# Redesigning a nanobody against a Salinisphaera DUF2267 protein

The target was a DUF2267 domain-containing protein from Salinisphaera: MPELGLATIDTSVQETNRWLDALMSELGTHDKQYAFQTLRAVLTTLRDRLPLDQCARFGAQLPLLIRGLYYEGFVPADVPKKYRRADEWRQAIARAGTHIGAEQAGIASRAVFRVLDRELDAGLMNKIGESLPDDIHAVVLH

The starting nanobody, numbered sequentially along its chain: QVQLVESGGGLVQVGGSLRLSCVVSGSISSLSVMGWYRQAPGKRREMVADITSSGSPGYAGSVKGRFTISRDNAKKTSYLQMNNVKPEDTGVYYCRLAAYGDYWGQGTQVTVSS

Predicted starting complex, target first:
């Protein structure tokens, strides 16, 4: 039986911690706050760059608490953003996560995408990559 | 309050066909993704297929080419057409509605007999 009768909540916390532990490893840090803010910055930037249909498909595969992060402050009427260049992606990351300078945005993007590739279905991640402009896709490749 | 009601499960012979249905009561977001998951004894629940509100389907590799997911937004219903079923398709099939949150059906048993 679930410990508190709230198995969905317990599972969500466990999954979130697993993702954050994986991300800390990819970033080479023990700072969980930094990893959390990095995850949020990359996921919300990706959310805003994807066509709405792919945004929904991707969101449906996220653990519940991470999905809450992903959808925080979402304005569907303003998406997808139209920029195509890697430097614009890096600037968007830095804007979403002020702890991340534009110079580190590429590293942050790759680290998060390594975690995504580990945790999510390969078919989904291939479709996400195909939805991104080539210049941006090259930034997130590892 | 959102509730999901599955139907269509049962016993089916290897190579046969079965159609599962899932009807949603309550409000559905335009960002919703409907899906089917299954769980075999001793295994983790796994995604079988999903479909976006625009009708874009996705499939697990193990069922691609044999199963077809479809969705009727007016009826708030998803369908899983299972063709050429195999013994490894045996399990409890769960309907899922995903948007900001998750809603799950109670599950329906599919048993593939030789």
């Amino acid at each position: 039986m679930p410990e508190l009768g709230l198995a969905t909540i317990d599972t969500s916390v466990q999954e979130t911690n697993r993702w954050l532990d994986a991300l800390m490893s990819e970033l080479g840090t023990h700072d969980k706050q930094y990893a959390f803010q990095t995850l949020r910055a990359v996921l919300t930037t990706l959310r805003d760059r994807l066509p709405l249909d792919q945004c929904a498909r991707f969101g449906a595969q996220l653990p519940l608490l991470i999905r809450g992060l992903y959808y925080e402050g979402f304005v569907p009427a303003d998406v997808p953003k139209k920029y195509r260049r890697a430097d614009e992606w890096r600037q968007a990351i830095a804007r979403a996560g002020t702890h991340i300078g534009a110079e580190q945005a590429g590293i942050a993007s790759r680290a998060v995408f390594r975690v995504l590739d580990r945790e999510l279905d390969a078919g989904l991640m291939n479709k996400i990559g195909e939805s991104l402009p080539d210049d941006i896709h090259a930034v997130v490749l590892h | 309050q959102v509730q999901l009601v599955e139907s269509g499960g049962g016993l089916v012979q290897v190579g046969g066909s079965l159609r599962l249905s899932c009807v949603v009561s309550g409000s559905i977001s335009s960002l919703s993704v409907m899906g089917w998951y299954r769980q075999a004894p001793g295994k983790r629940r796994e995604m079988v297929a999903d479909i976006t509100s625009s009708g874009s389907p996705g499939y697990a590799g193990s069922v691609k080419g044999r199963f077809t997911i479809s969705r009727d937004n007016a009826k708030k219903t998803s369908y899983l057409q299972m063709n050429n079923v195999k013994p490894e398709d045996t399990g409890v099939y769960y309907c899922r509605l995903a948007a900001y949150g998750d809603y799950w059906g109670q599950g329906t048993q599919v048993t593939v007999s030789s």

Every structure and outcome here was computed, not measured, with each effect judged by comparing predicted interfaces.

## Around target A60 and R67

We began with V33I+R96K. In the binder's CDR1, V33 rested against target A56 and A60. In CDR3, R96 hydrogen-bonded to the backbone of target A60, close to the like-charged R67. The variant ranked worse and could not be placed reliably. Extra bulk or the loss of arginine's hydrogen-bonding group might have been responsible.

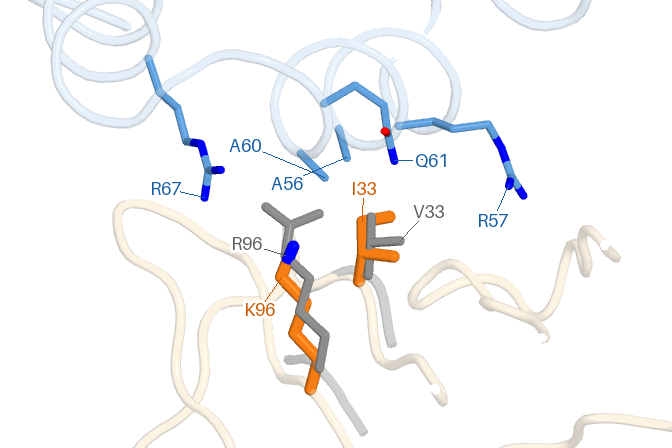
V33I+R96K near target A56, R57, A60, Q61 and R67, with old side chains gray, new ones orange and target residues blue. These views use one predicted model apiece and draw its polar contacts as dashes; the text goes by what most predictions agree on, which may be fewer bonds.

Trial 2 was G101P, at a CDR3 glycine that only grazed target R67. Predicted binding was weaker, and the pose was uncertain. Proline may have restricted the backbone where the loop needed freedom.

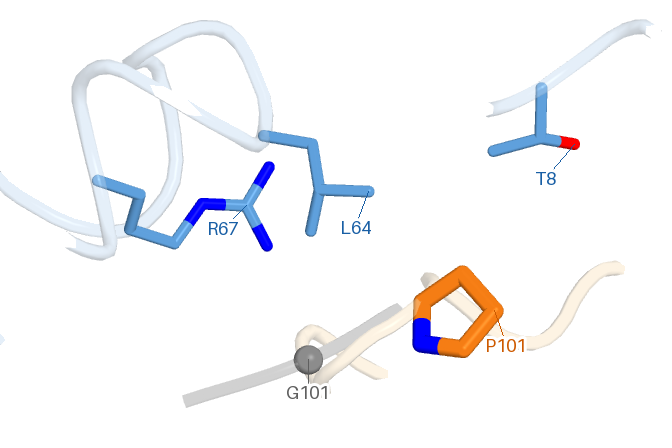
G101P with target T8, L64 and R67.

Trial 3, S54D+R96K, replaced a CDR2 serine hydrogen-bonded to target D53, along with the arginine bonded to target A60. It ranked worse, with no dependable pose. An aspartate facing D53 could be repelled, though R96K might also have contributed.

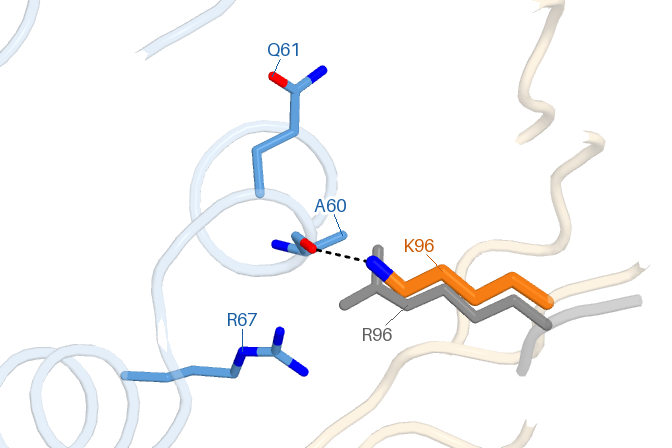
R96K with target A60, Q61 and R67.

## The CDR1 side of the interface

Binder L31 leaned on target L52, and trial 4 made it methionine, L31M. The ranking was essentially unchanged, so the starting design remained the incumbent, our best so far. M31 reached target L52, A56, Y71, F74 and P76, but those wider contacts brought no predicted gain.

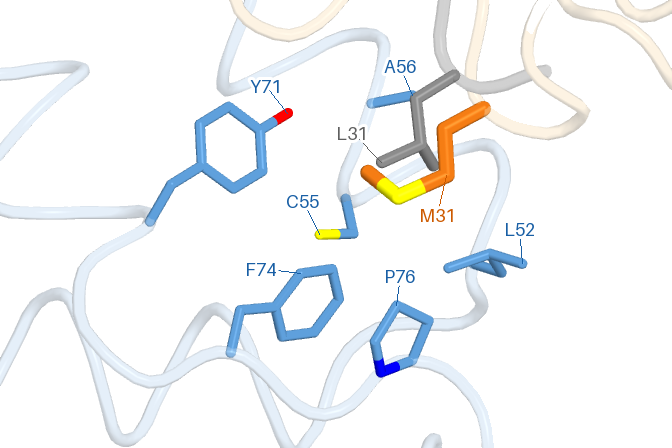
L31M among target L52, C55, A56, Y71, F74 and P76.

Trial 5 combined V33I, at the valine against target A56 and A60, with S53G, at a CDR2 serine that brushed target D53. This ranked worse and gave no trustworthy pose. Both V33I variants had now lost ground, suggesting a tight space, though that replacement was never tested alone.

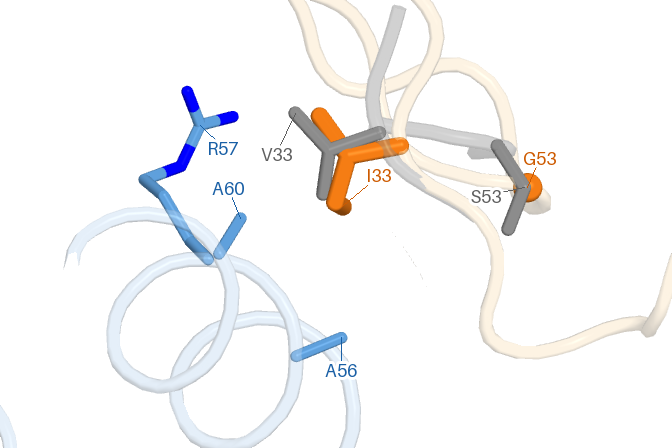
V33I+S53G with target A56, R57 and A60.

Over in CDR3, D102 formed a salt bridge with target R67, and trial 6 tried D102L. Predicted binding weakened, and the placement became uncertain. Leucine cannot pair with arginine's charge, which probably explained the loss.

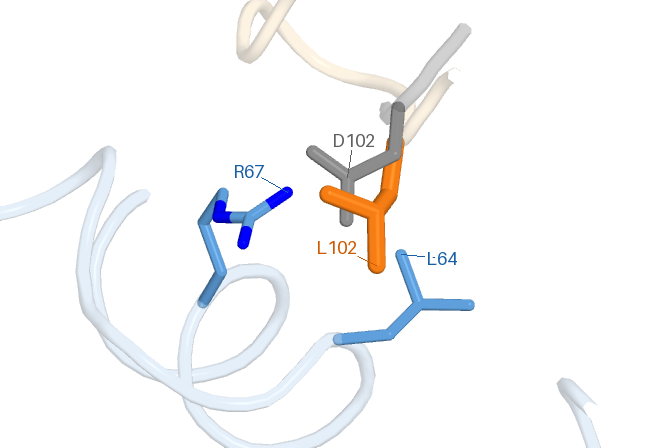
D102L with target L64 and R67.

Trial 7, L31I+G101H, changed the leucine against target L52 and the glycine at the edge of target R67. The pair ranked better and became the incumbent. I31 touched target Y71 as well as L52, while H101 still only skimmed R67. Binder A99 also gained a backbone hydrogen bond to R67, so both loops may have settled more favorably.

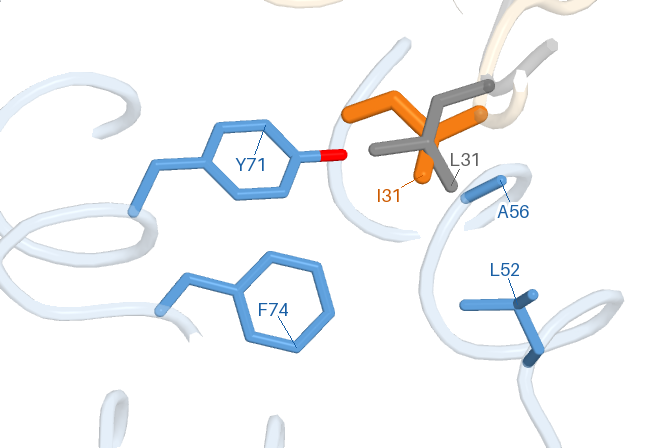
L31I with target L52, A56, Y71 and F74.

Trial 8 was I31L, replacing the isoleucine against target L52 and Y71 while keeping H101. Predicted binding was far weaker, with no reliable pose. G101H alone therefore could not deliver the previous gain. In this background, isoleucine's branched shape apparently mattered.

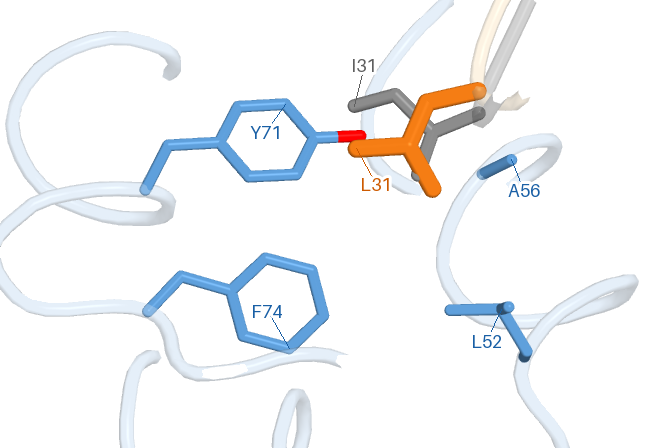
I31L with target L52, A56, Y71 and F74.

## CDR2 and the surface around target R57

Binder S54 hydrogen-bonded to target D53, and binder S56 to target R57 through both side chain and backbone. Trial 9 made them basic, with S54R+S56K. The design ranked far worse and could not be positioned with confidence. Long, positive side chains may have crowded the site or repelled R57.

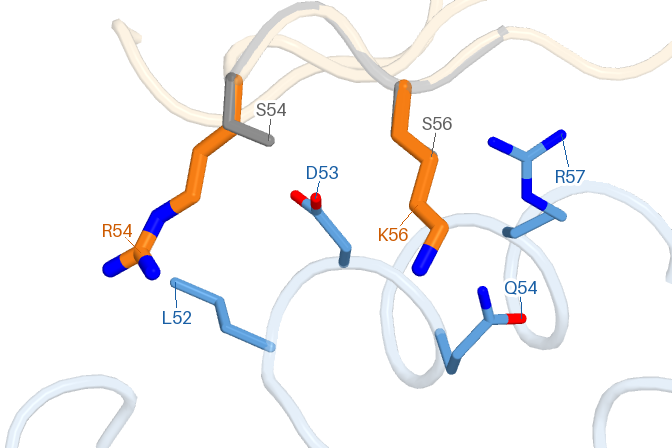
S54R+S56K laid onto the earlier design's pose, with target L52, D53, Q54 and R57.

Trial 10, S56D+G58F, changed that same R57-bonded serine and a glycine with only marginal contact to target R57. Predicted binding was stronger, and both replacements were carried forward. D56 kept the backbone bond, formed salt bridges with target R57 and K127, and hydrogen-bonded to Q54. F58 lay against target G123 and L124. Elsewhere, binder R96 settled against target A60 as V33 left it. Matching charge and covering a nonpolar surface both plausibly helped, but their shares were not separated.

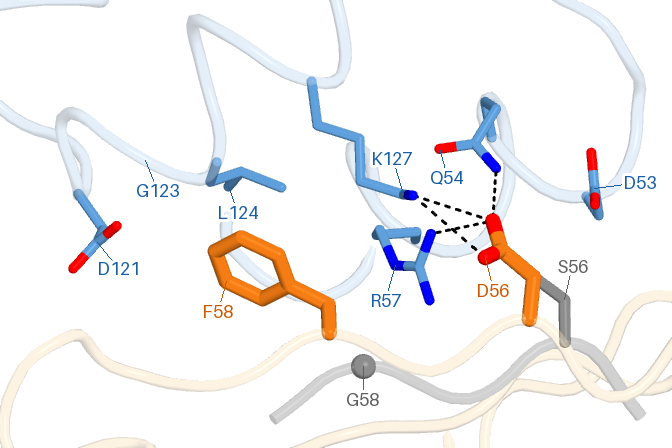
S56D+G58F with target D53, Q54, R57, D121, G123, L124 and K127.

Trial 11 was F58S+Y100H. Binder F58 covered target G123 and L124, and Y100 in CDR3 met target Y71 and F74. The variant ranked worse and adopted a different pose, with S58 just reaching target R95 and H100 against E103. Smaller, more polar side chains probably held the original site less well.

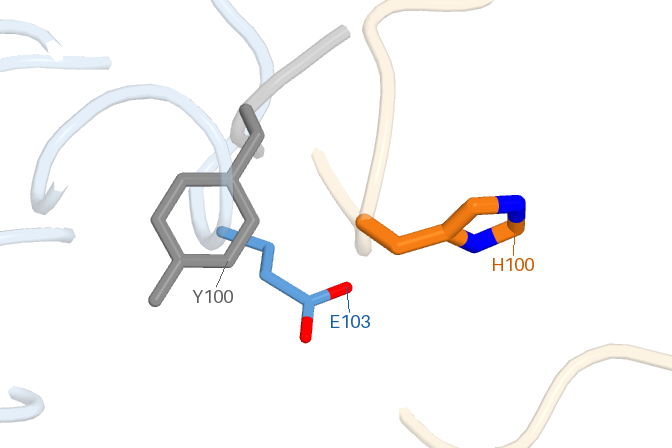
Y100H with target E103, the old binder laid onto the new pose.

Next came I51W+R96M. In CDR2, I51 hardly contacted target R57, while binder R96 rested on target A60 and bonded to its backbone, near R67. Predicted binding was much weaker, and no convincing pose emerged. Methionine cannot donate that side-chain hydrogen bond, and tryptophan may have distorted CDR2.

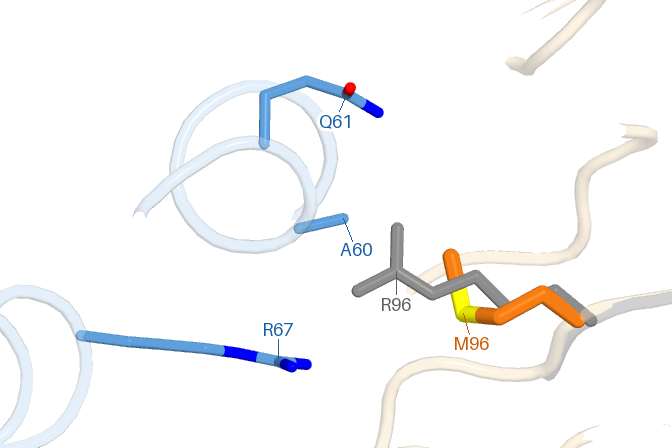
R96M laid onto the earlier design's pose, with target A60, Q61 and R67.

## Around target A56 and Y71

Binder V33 now sat against target A56 and R57, and trial 13 removed its side chain with V33G. This ranked far worse, leaving the pose unresolved. Glycine likely left a gap against the target helix and may have loosened the binder's backbone.

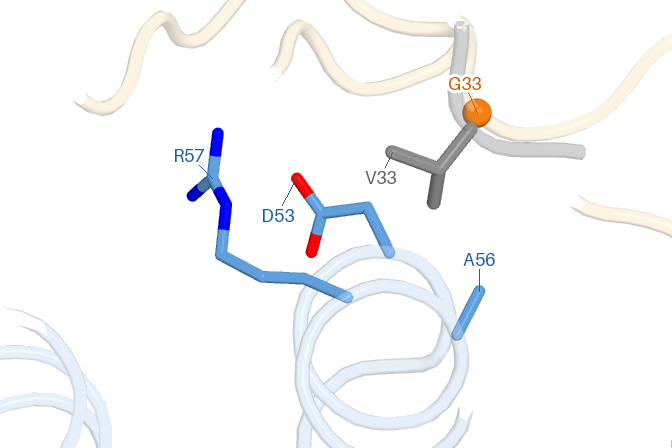
V33G laid onto the earlier design's pose, with target D53, A56 and R57.

Trial 14 was A99P, at a CDR3 alanine by then only lightly touching target R67 and Y71. It ranked better and took over as incumbent. P99 nestled against target A56, A60 and Y71. Binder F58 gained contact with target K127, while binder A98 lost its contact with A60. The proline ring probably filled nonpolar space and may have steadied the loop.

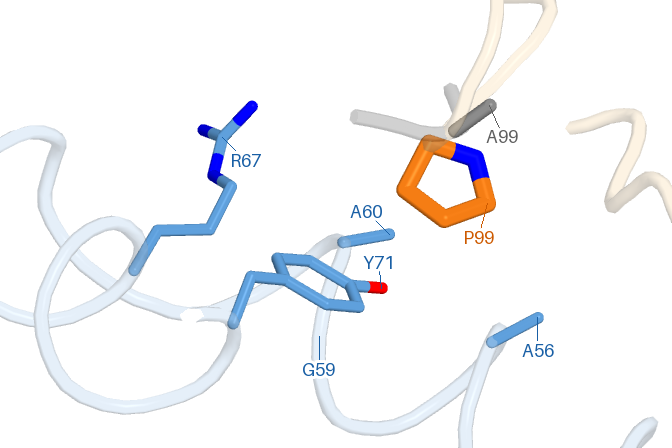
A99P with target A56, G59, A60, R67 and Y71.

Trial 15 revisited I31L, with binder I31 now only brushing target L52, D53 and A56. Predicted binding was stronger, so leucine was kept. L31 itself just grazed L52 and A56, but binder A98 regained target A60 and P99 reached G59, while R96 eased off A60 and D56 neared the like-charged target D53.

Why the reversal from trial 8? Perhaps the intervening replacements had made isoleucine's contacts dispensable, letting leucine permit a better seating of CDR3. The contacts at position 31 did not explain it on their own.

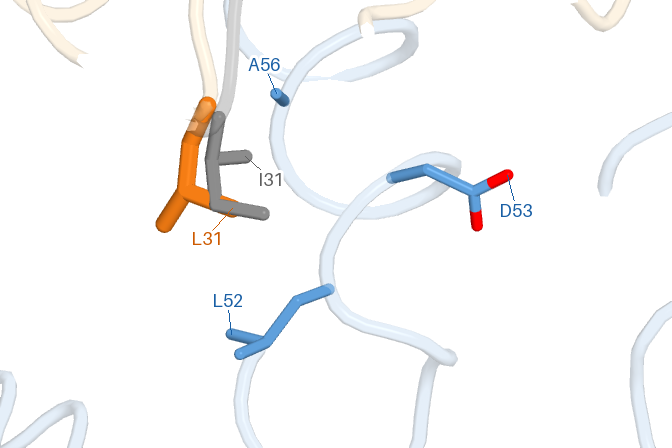
I31L with target L52, D53 and A56.

Trial 16, L31P+Y100G, replaced that leucine at the margin of target L52 and A56, and the tyrosine lying against target A56 and Y71. The result ranked far worse. P31 met target L52 and D53, but G100 made no lasting contact. Binder A98 and P99 lost target A60 and G59 respectively, and binder D56 moved away from D53. Removing the aromatic ring was a likely cause, though proline could have contributed.

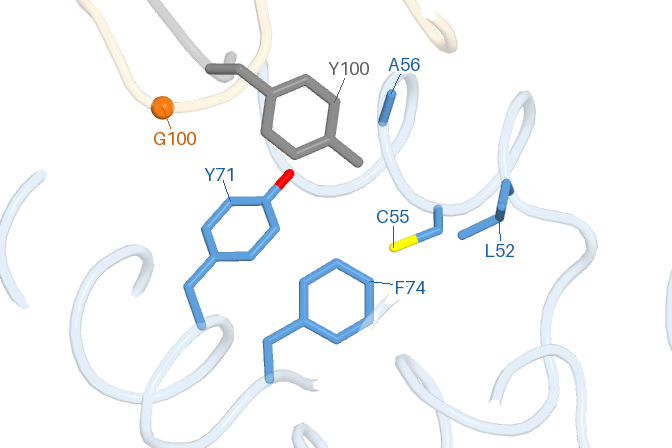
Y100G with target L52, C55, A56, Y71 and F74.

Trial 17 was V33K+Y100K, at the valine against target A56 and R57 and the tyrosine against target A56 and Y71. Predicted binding was far weaker, and the binder moved to another pose. K33 formed a salt bridge and a hydrogen bond with target E119, near the like-charged R18, while K100 scarcely reached A60. The original, largely nonpolar patch probably could not accommodate these charges.

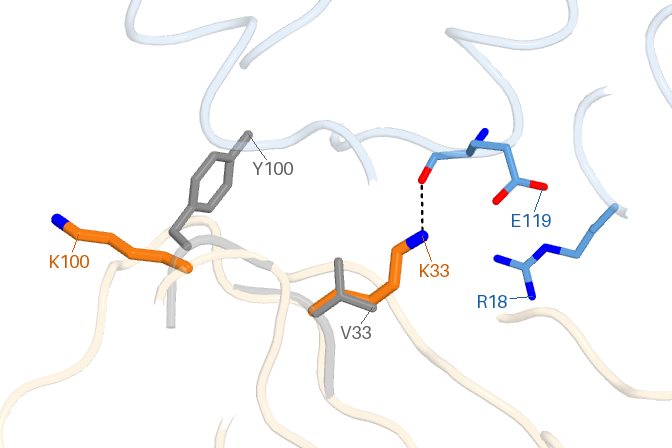
V33K+Y100K with target R18 and E119, the old binder laid onto the new pose.

In trial 18, D50Y+P99V changed the CDR2 aspartate salt-bridged to target R57 and the proline against target A56, G59, A60 and Y71. It ranked far worse, without a credible pose. A charge pair and a loop constraint disappeared together, and either loss could have mattered.

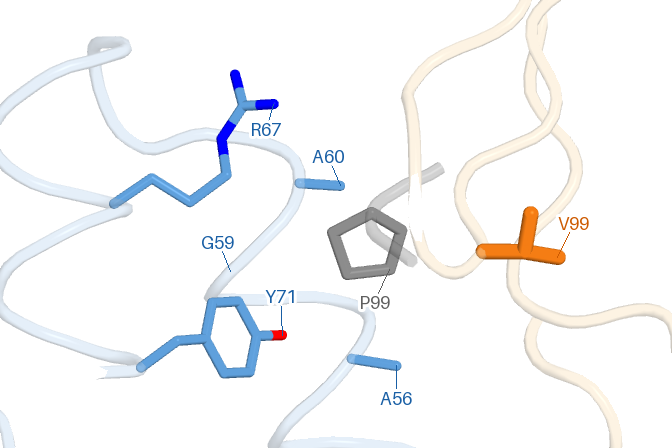
P99V laid onto the earlier design's pose, with target A56, G59, A60, R67 and Y71.

## The interface as a whole

The best design came from trial 15: QVQLVESGGGLVQVGGSLRLSCVVSGSISSLSVMGWYRQAPGKRREMVADITSSGDPFYAGSVKGRFTISRDNAKKTSYLQMNNVKPEDTGVYYCRLAPYHDYWGQGTQVTVSS

It carried S56D+G58F+A99P+G101H, with position 31 back at leucine. It ranked far better than the start, and its interface was predicted with confidence.

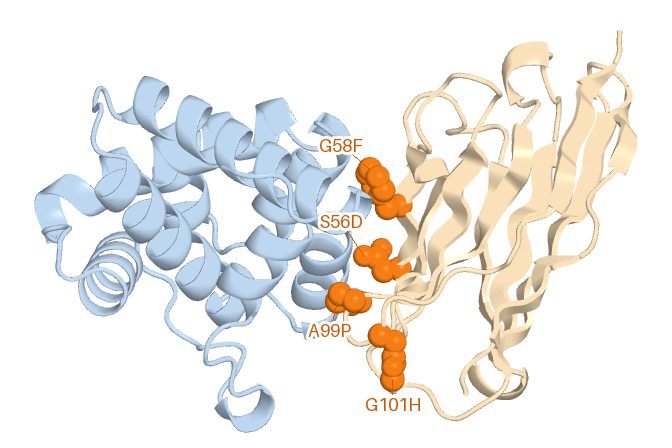
The final complex, with the target pale blue, the binder pale orange and side chains that differ from the start as orange spheres.

So what did this target want? The predictions favored a close, nonpolar fit over target A56, G59, A60 and Y71, supplied by a compact valine at binder position 33, alanine at 98, proline at 99 and an aromatic tyrosine at 100. Phenylalanine at 58 extended the interface to target G123 and L124. At 31, the choice between leucine and isoleucine depended on the rest of the binder.

Around that patch, they favored acidic side chains facing the target's positive ones: binder D50 with R57, D56 with R57 and K127, and D102 with R67. Hydrogen bonds completed the arrangement, from binder S54 to target D53, R96 to the A60 backbone, and framework Y37 to Q61.

The clearest things to avoid, each predicted to weaken binding on its own, were glycine at binder position 33, proline at 101 and leucine at 102. With less certainty, because the replacements came in pairs, the predictions also disfavored charge at 54, lysine at 33, 56 or 100, and giving up D50, R96 or the aromatic side chains at 58 and 100.